# Design review of a minibinder against a Eubacteriales RNA-binding protein

The target was an RNA-binding protein from Eubacteriales, or possibly one domain of it: MVIYEQGGLVKSLSGHDKNEIFVILREEGEYLYLADGKTRTSDKPKRKNKKHVQIIHVKKEELNQKLVQGLPVTDVEIKTFIRHFKREN

The starting minibinder was: QKIRSKKIEILASIIEVMIDYVEDLLVLIDYLMEFNSSSGASKEESKELKKIYKTLIKFDKFLDEIQDILDDLKKNQ

Predicted structure:
Amino acid sequence: MVIYEQGGLVKSLSGHDKNEIFVILREEGEYLYLADGKTRTSDKPKRKNKKHVQIIHVKKEELNQKLVQGLPVTDVEIKTFIRHFKREN
Amino acid sequence: QKIRSKKIEILASIIEVMIDYVEDLLVLIDYLMEFNSSSGASKEESKELKKIYKTLIKFDKFLDEIQDILDDLKKNQ
Repeated sequence: MVIYEQGGLVKSLSGHDKNEIFVILREEGEYLYLADGKTRTSDKPKRKNKKHVQIIHVKKEELNQKLVQGLPVTDVEIKTFIRHFKREN
Repeated sequence: QKIRSKKIEILASIIEVMIDYVEDLLVLIDYLMEFNSSSGASKEESKELKKIYKTLIKFDKFLDEIQDILDDLKKNQ
């Protein structure tokens, strides 16, 4: 069973955004609301089916806490997390 | 106002299903392109399959833009 936690990362498996990495803002049924802080900002997330993403088992605890509490996250926080992950992997 | 919101939600549901189908098709075409590469398919066959793939990528991008418009309209309830 795959767990899609707020503040975690996914990689797109299909579509025009294939291979792009996103932060999970929230889960709704079979869909995720995703942001990269660039073309998909925190206030304009992309809605994407779970079957078209691959979970990356990495979570930013600070983003998770904010998202769980319903507090806003910034595009800079999102971009920085994704950039950090890409540098280490 | 409520009737308008309902129509927007119905349209958004249709667009969501269309995106799911297009991306499922893209997965299938990825498999077909990989298979043709292995089987030594002609240059012309590979070229036509790539055209279909690129067209569906454009379609996927347009559907994504429509979804954004609909999401904006839903926020403005």

The target site was rich in basic side chains. Its strands supplied Tyr31 and Lys46 through Asn49, while its loops supplied Leu13 through His16, Lys18, Arg40, Asp43, Lys44, Lys51 and His52. The binder met it with a largely acidic face formed by two helices.

Structures and binding changes alike came from computed predictions of each variant's interface, not from measurement. Each trial modified the best design so far, called the template, and was compared with it.

## Trial 1: Leu26 to Gln, Lys50 to Glu, Ile57 to Ser, Asp64 to Ser

The binder bearing these four substitutions was predicted to engage the target more tightly than the starting design did. On the first helix, Gln26 hydrogen-bonded to the backbone of target Gly15, which leucine had only grazed. On the second, position 50 stayed out of steady contact, and Ser57 gave up most of isoleucine's packing against target Gly15 and His16. Ser64 traded aspartate's contacts with target His16, Arg40 and Lys46 for a hydrogen bond to Arg40.

Elsewhere, binder Tyr53 gained a hydrogen bond to target Lys18, binder Asp60 added contacts with target Gly15 and His16, and binder Glu23 lost its hydrogen bond to target His52. The binder may have settled better against the loop, but no single substitution could be credited. All four entered the template.

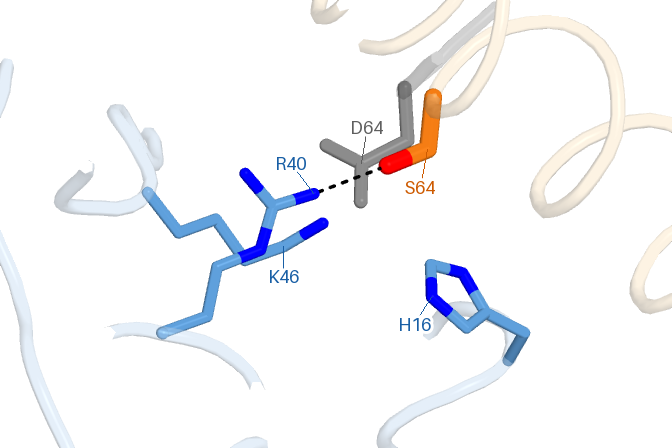
Asp64 to Ser beside target His16, Arg40 and Lys46, with the old side chain gray, the new one orange and target residues blue. Throughout, dashed lines are the polar contacts of just the one model drawn; the discussion ignores those that don't recur across predictions.

## Trial 2: Tyr53 to Ile

Once Tyr53 to Ile was introduced, the predicted interaction weakened. Tyrosine had reached from the second helix to hydrogen-bond with target Lys18, whereas the shorter, nonpolar isoleucine made no lasting contact. That loss probably explained the result, and Tyr53 stayed.

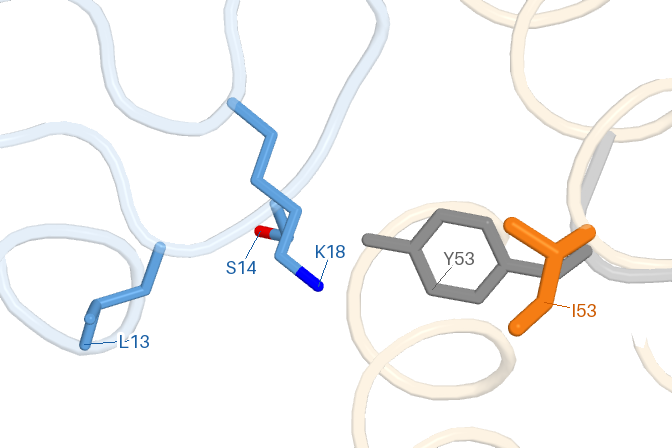
Tyr53 to Ile beside target Leu13, Ser14 and Lys18.

## Trial 3: Ser13 to Glu

Following Ser13 to Glu, the target was expected to be bound about as well as by the template. Neither side chain at this first-helix position made steady contact, so the added negative charge apparently had no partner. The template was unchanged.

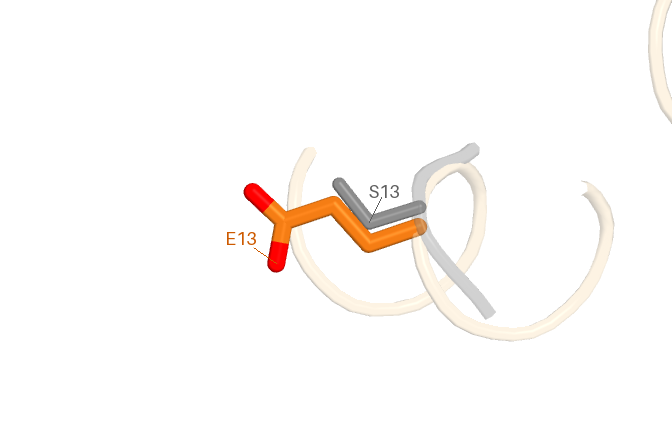
Ser13 to Glu, with no target residue near enough to draw.

## Trial 4: Gln67 to Tyr, Asp68 to Lys

In the prediction, Gln67 to Tyr with Asp68 to Lys seemed strongly unfavorable to binding. On the template's second helix, Gln67 only brushed target Arg47, while Asp68 formed a salt bridge with target Arg40. A lysine facing that arginine could have been repelled, but the variant could not be placed reliably and the tyrosine may have contributed. Neither was kept.

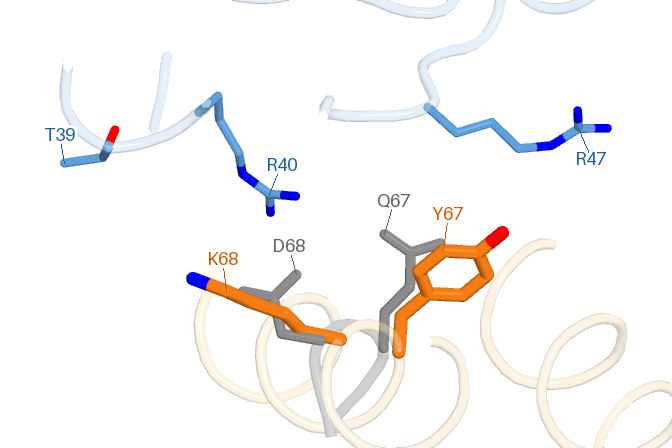
Asp68 to Lys and Gln67 to Tyr near target Thr39, Arg40 and Arg47.

## Trial 5: Glu23 to Ser, Asp30 to Ile

The pair Glu23 to Ser and Asp30 to Ile greatly underperformed the template in predicted binding. Binder Glu23 had hydrogen-bonded to target Ser14, packed against Ser14, Gly15 and His52, and formed a salt bridge with Lys48. Binder Asp30 had paired with target Lys18. Removing both first-helix acids plausibly undid these anchors, though the variant's position was uncertain. Both acids stayed.

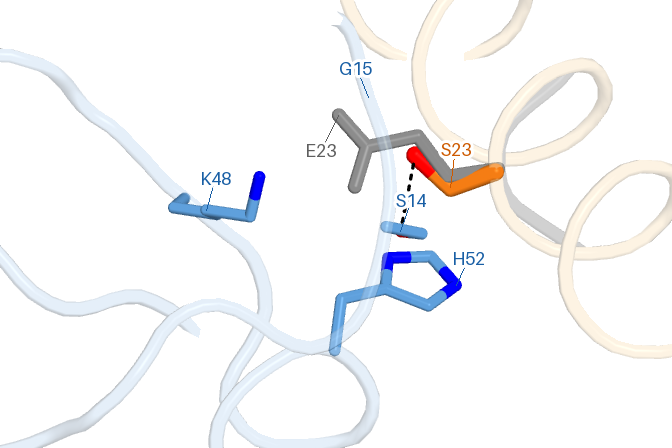
Glu23 to Ser among target Ser14, Gly15, Lys48 and His52.

## Trial 6: Glu16 to Gln

With Glu16 changed to Gln, the binder was modelled as engaging the target more tightly than the template did. Glutamine, similar in size but neutral, preserved the first helix's packing against target Tyr31 while losing the salt bridge and packing with target Arg47. These contacts did not explain the gain, although they suggested that this salt bridge was dispensable. Gln16 joined the template.

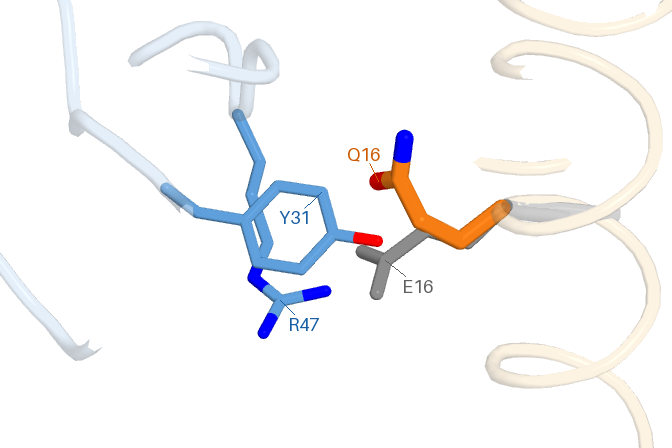
Glu16 to Gln beside target Tyr31 and Arg47.

## Trial 7: Asp24 to Ser

Once Asp24 became Ser, the computed interaction weakened. This first-helix serine still hydrogen-bonded to target His52, now with a backbone bond as well, but the salt bridge to target Lys51 was gone. Neutral hydrogen bonding apparently could not replace the charge pair here, so Asp24 was retained.

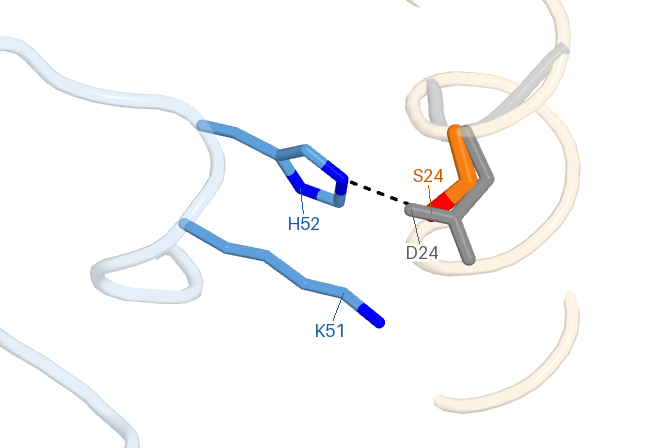
Asp24 to Ser beside target Lys51 and His52.

## Trial 8: Gln16 to Glu, Asp20 to Tyr, Glu23 to Arg, Asp72 to Asn

Following these four substitutions, the target was expected to be bound far worse than by the template. Binder Gln16 and Asp20 had both rested against target Tyr31, with Asp20 also hydrogen-bonding to it, while binder Asp72 only skimmed target Lys44. The set undid the Gln16 gain, added bulk at position 20 and put a positive charge where Glu23 had paired with target Lys48. Repulsion was a plausible contributor, but no dependable binding geometry emerged. The set was dropped.

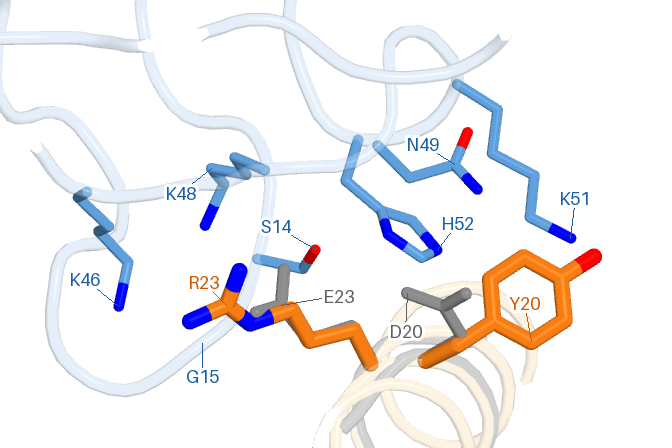
Glu23 to Arg and Asp20 to Tyr, laid onto the template's pose, near target Ser14, Lys48, Asn49 and His52.

## Trial 9: Gln16 to Thr, Asp20 to Gly, Glu23 to Arg, Asp68 to Ser

Placed in the template, these substitutions appeared highly unfavorable to predicted binding. They shortened the side chain at position 16 and removed the acids facing target Tyr31, Lys48 and Arg40. Glycine, a poor helix former, might also have loosened the first helix. The complex was too uncertain to separate these explanations, and the template stood.

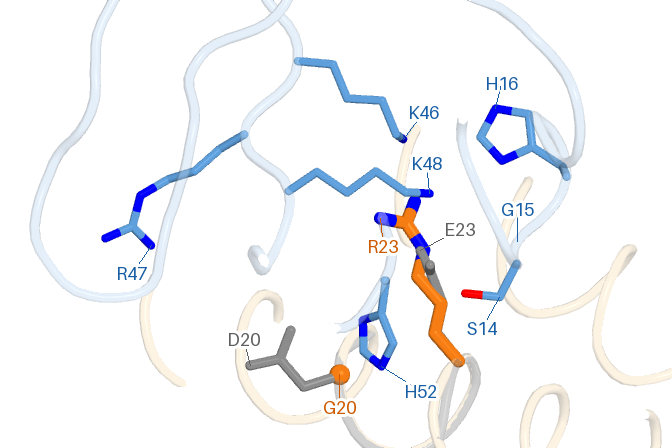
Glu23 to Arg and Asp20 to Gly, laid onto the template's pose, near target Ser14, Gly15, Arg47, Lys48 and His52.

## Trial 10: Gln26 to Glu, Tyr53 to Trp, Lys61 to Met, Lys75 to Leu

This set fell far short of the template in computed binding. Glu26 preserved the hydrogen bond to the backbone of target Gly15, and Met61 lay against target His16 as lysine had. The visible losses were on the second helix: Trp53 scarcely met target Lys18, and Leu75 could not reproduce lysine's hydrogen bond to the backbone of target Asp43. These losses may have mattered, as may the new charge at position 26. None of the substitutions was adopted.

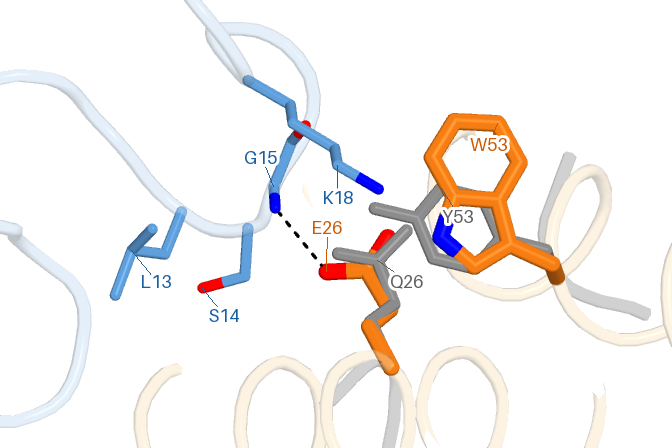
Gln26 to Glu and Tyr53 to Trp beside target Leu13, Ser14, Gly15 and Lys18.

## Trial 11: Asp24 to Trp, Lys61 to Val

The binder bearing Asp24 to Trp and Lys61 to Val was predicted to hold the target much less tightly than the template did. Tryptophan put a bulky, uncharged ring where aspartate had engaged target Lys51 and His52, and valine shortened the side chain that had rested on target His16. Losing the acid probably hurt, as with serine, though no reliable arrangement was available to check. Both were discarded.

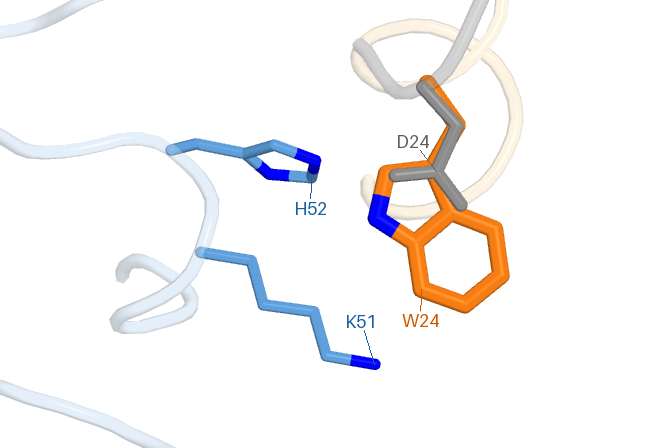
Asp24 to Trp beside target Lys51 and His52.

## Trial 12: Asp60 to Glu, Lys61 to Ala

Once Asp60 to Glu and Lys61 to Ala were introduced, the modelled interaction weakened sharply. From the second helix, Asp60 had packed against target Gly15 and hydrogen-bonded to both the backbone and side chain of target His16. Glutamate kept the charge but may have been too long, while alanine may have lost Lys61's packing against that histidine. The variant's placement was unresolved, and the template was kept.

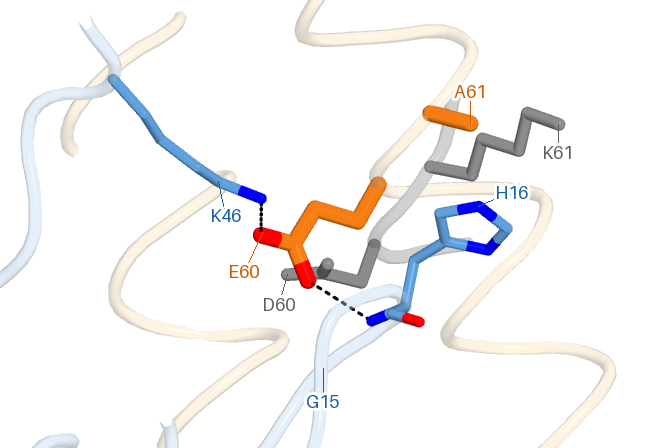
Asp60 to Glu and Lys61 to Ala near target Gly15, His16 and Lys46.

## Trial 13: Glu23 to Met, Tyr53 to Phe

After Glu23 to Met and Tyr53 to Phe, the target was predicted to be bound far worse than by the template. Met23 packed against target Ser14, Gly15, Lys48 and His52 without glutamate's hydrogen bond or salt bridge. Phe53 still lay against target Lys18 but lacked the hydroxyl to bond with it. Binder Ser57 gained packing against target His16, and binder Ser64 lost its bond to target Arg40. Filling the space without the polar groups was apparently insufficient, and the pair was set aside.

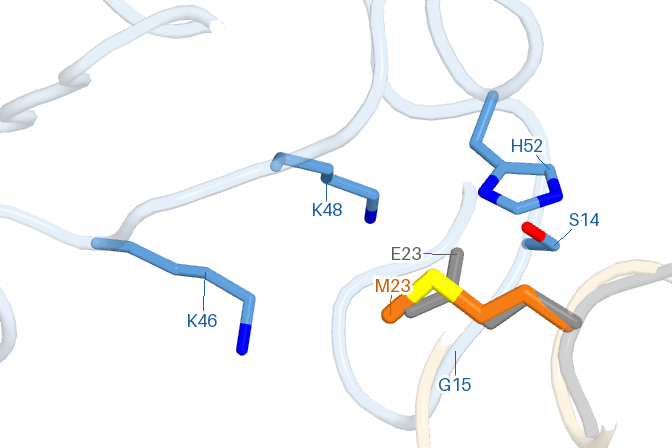
Glu23 to Met among target Ser14, Gly15, Lys46, Lys48 and His52.

## Trial 14: Asp30 to Phe, Tyr53 to Ala, Asp60 to His, Phe62 to Ala

Together, these substitutions seemed very unfavorable to modelled binding. They replaced Asp30 and Tyr53, the binder's partners for target Lys18, along with Asp60, which had bonded to target His16. Binder Phe62 had no steady target contact, but trimming it might have disturbed the binder's own packing. Without a trustworthy complex the cause remained open, and nothing was carried forward.

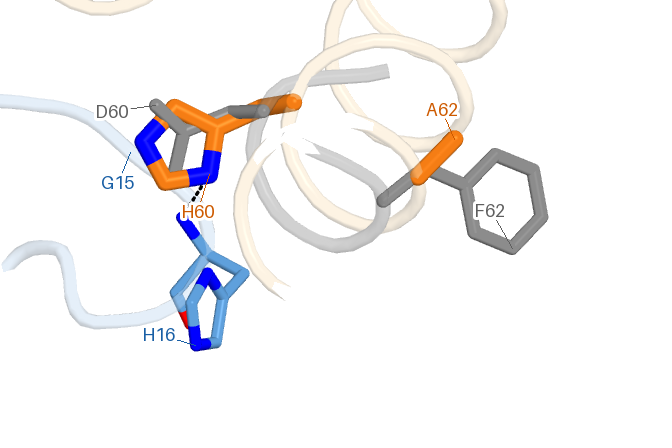
Asp60 to His and Phe62 to Ala, shown with target Gly15 and His16.

## Trial 15: Glu23 to Asp, Lys61 to Glu

The pair Glu23 to Asp and Lys61 to Glu stood far below the template in predicted binding. Aspartate kept the charge but may have been too short to reach target Ser14 and Lys48, while Glu61 reversed the charge beside target His16. Either could have been responsible, and the binder's position was poorly defined. Both were rejected.

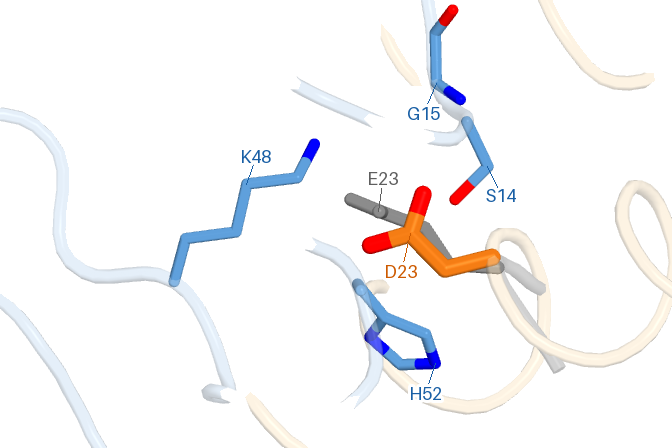
Glu23 to Asp among target Ser14, Gly15, Lys48 and His52.

## Trial 16: Ser13 to Glu, Val27 to Leu

The binder carrying Ser13 to Glu and Val27 to Leu was predicted to engage the target more tightly than the template did. On the first helix, Val27 had only grazed target Ser14 and His52, whereas the longer leucine packed against both and against target Leu13. Binder Asp20 also gained packing against target His52. Glu13 again made no steady contact and had been neutral alone on an earlier template, so leucine's fuller fit was the likelier cause. Both entered the template.

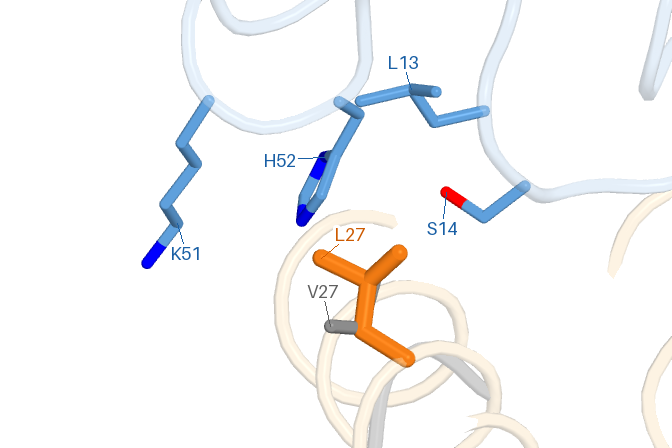
Val27 to Leu beside target Leu13, Ser14, Lys51 and His52.

## Trial 17: Asp20 to Arg, Leu27 to Ile, Asp60 to Pro, Lys61 to Ile

Once these four substitutions were made, the predicted interaction weakened greatly. Arginine replaced an acid that had hydrogen-bonded to target Tyr31 and Asn49, and Ile27 reshaped the side chain that had packed against target Leu13, Ser14 and His52. Pro60 and Ile61 replaced the residues holding target His16, with proline also liable to distort the second helix. No credible docking emerged to distinguish these effects, and the template was retained.

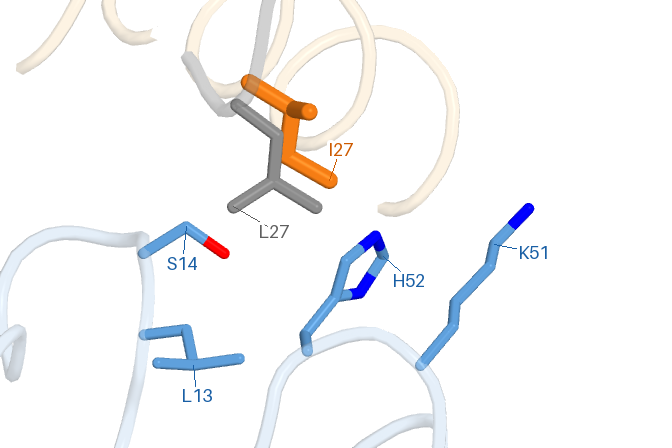
Leu27 to Ile, laid onto the template's pose, beside target Leu13, Ser14, Lys51 and His52.

## The final design and what the target favored

The best design came from trial 16: QKIRSKKIEILAEIIQVMIDYVEDLQLLIDYLMEFNSSSGASKEESKELEKIYKTLSKFDKFLSEIQDILDDLKKNQ

It carried Ser13 to Glu, Glu16 to Gln, Leu26 to Gln, Val27 to Leu, Lys50 to Glu, Ile57 to Ser and Asp64 to Ser. Its predicted binding was far better than the starting design's, and its interface was modelled with confidence.

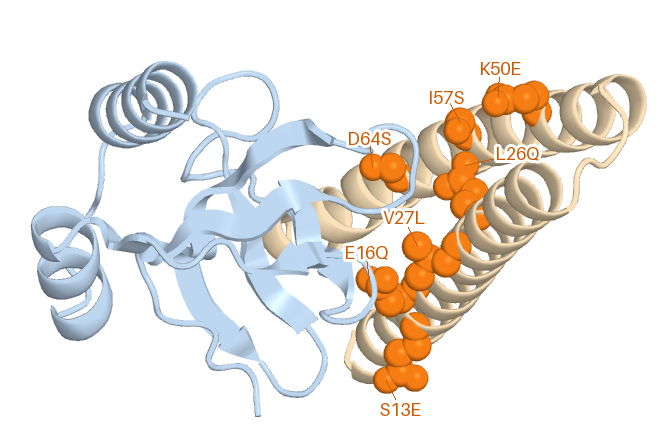
The final complex, with the target pale blue, the binder pale orange and side chains that differ from the start as orange spheres.

The predictions favored well-placed acids opposite the target's basic residues. Binder Glu23, Asp24, Asp30, Asp68 and Asp72 paired with target Lys48, Lys51, Lys18, Arg40 and Lys44, respectively. Hydrogen bonds joined binder Asp20 to target Tyr31 and Asn49, Gln26 to the target Gly15 backbone, and Ser64 to target Arg40, while binder Asp60 and Lys61 held target His16.

Single substitutions gave the clearest preferences: aspartate over serine at binder position 24, tyrosine over isoleucine at 53, and neutral glutamine over glutamate at 16, where the final design packed against target Tyr31 and hydrogen-bonded to Arg47. Position 27 probably benefited from a hydrophobic side chain long enough to reach target Leu13.

The predictions disfavored every set that altered binder Asp20, Glu23, Asp30, Asp60, Lys61 or Asp68, although none of these was changed alone. On that evidence, they favored preserving both the charge and the length of these acids, and avoiding positive or nonpolar replacements for side chains that formed salt bridges and hydrogen bonds with the target.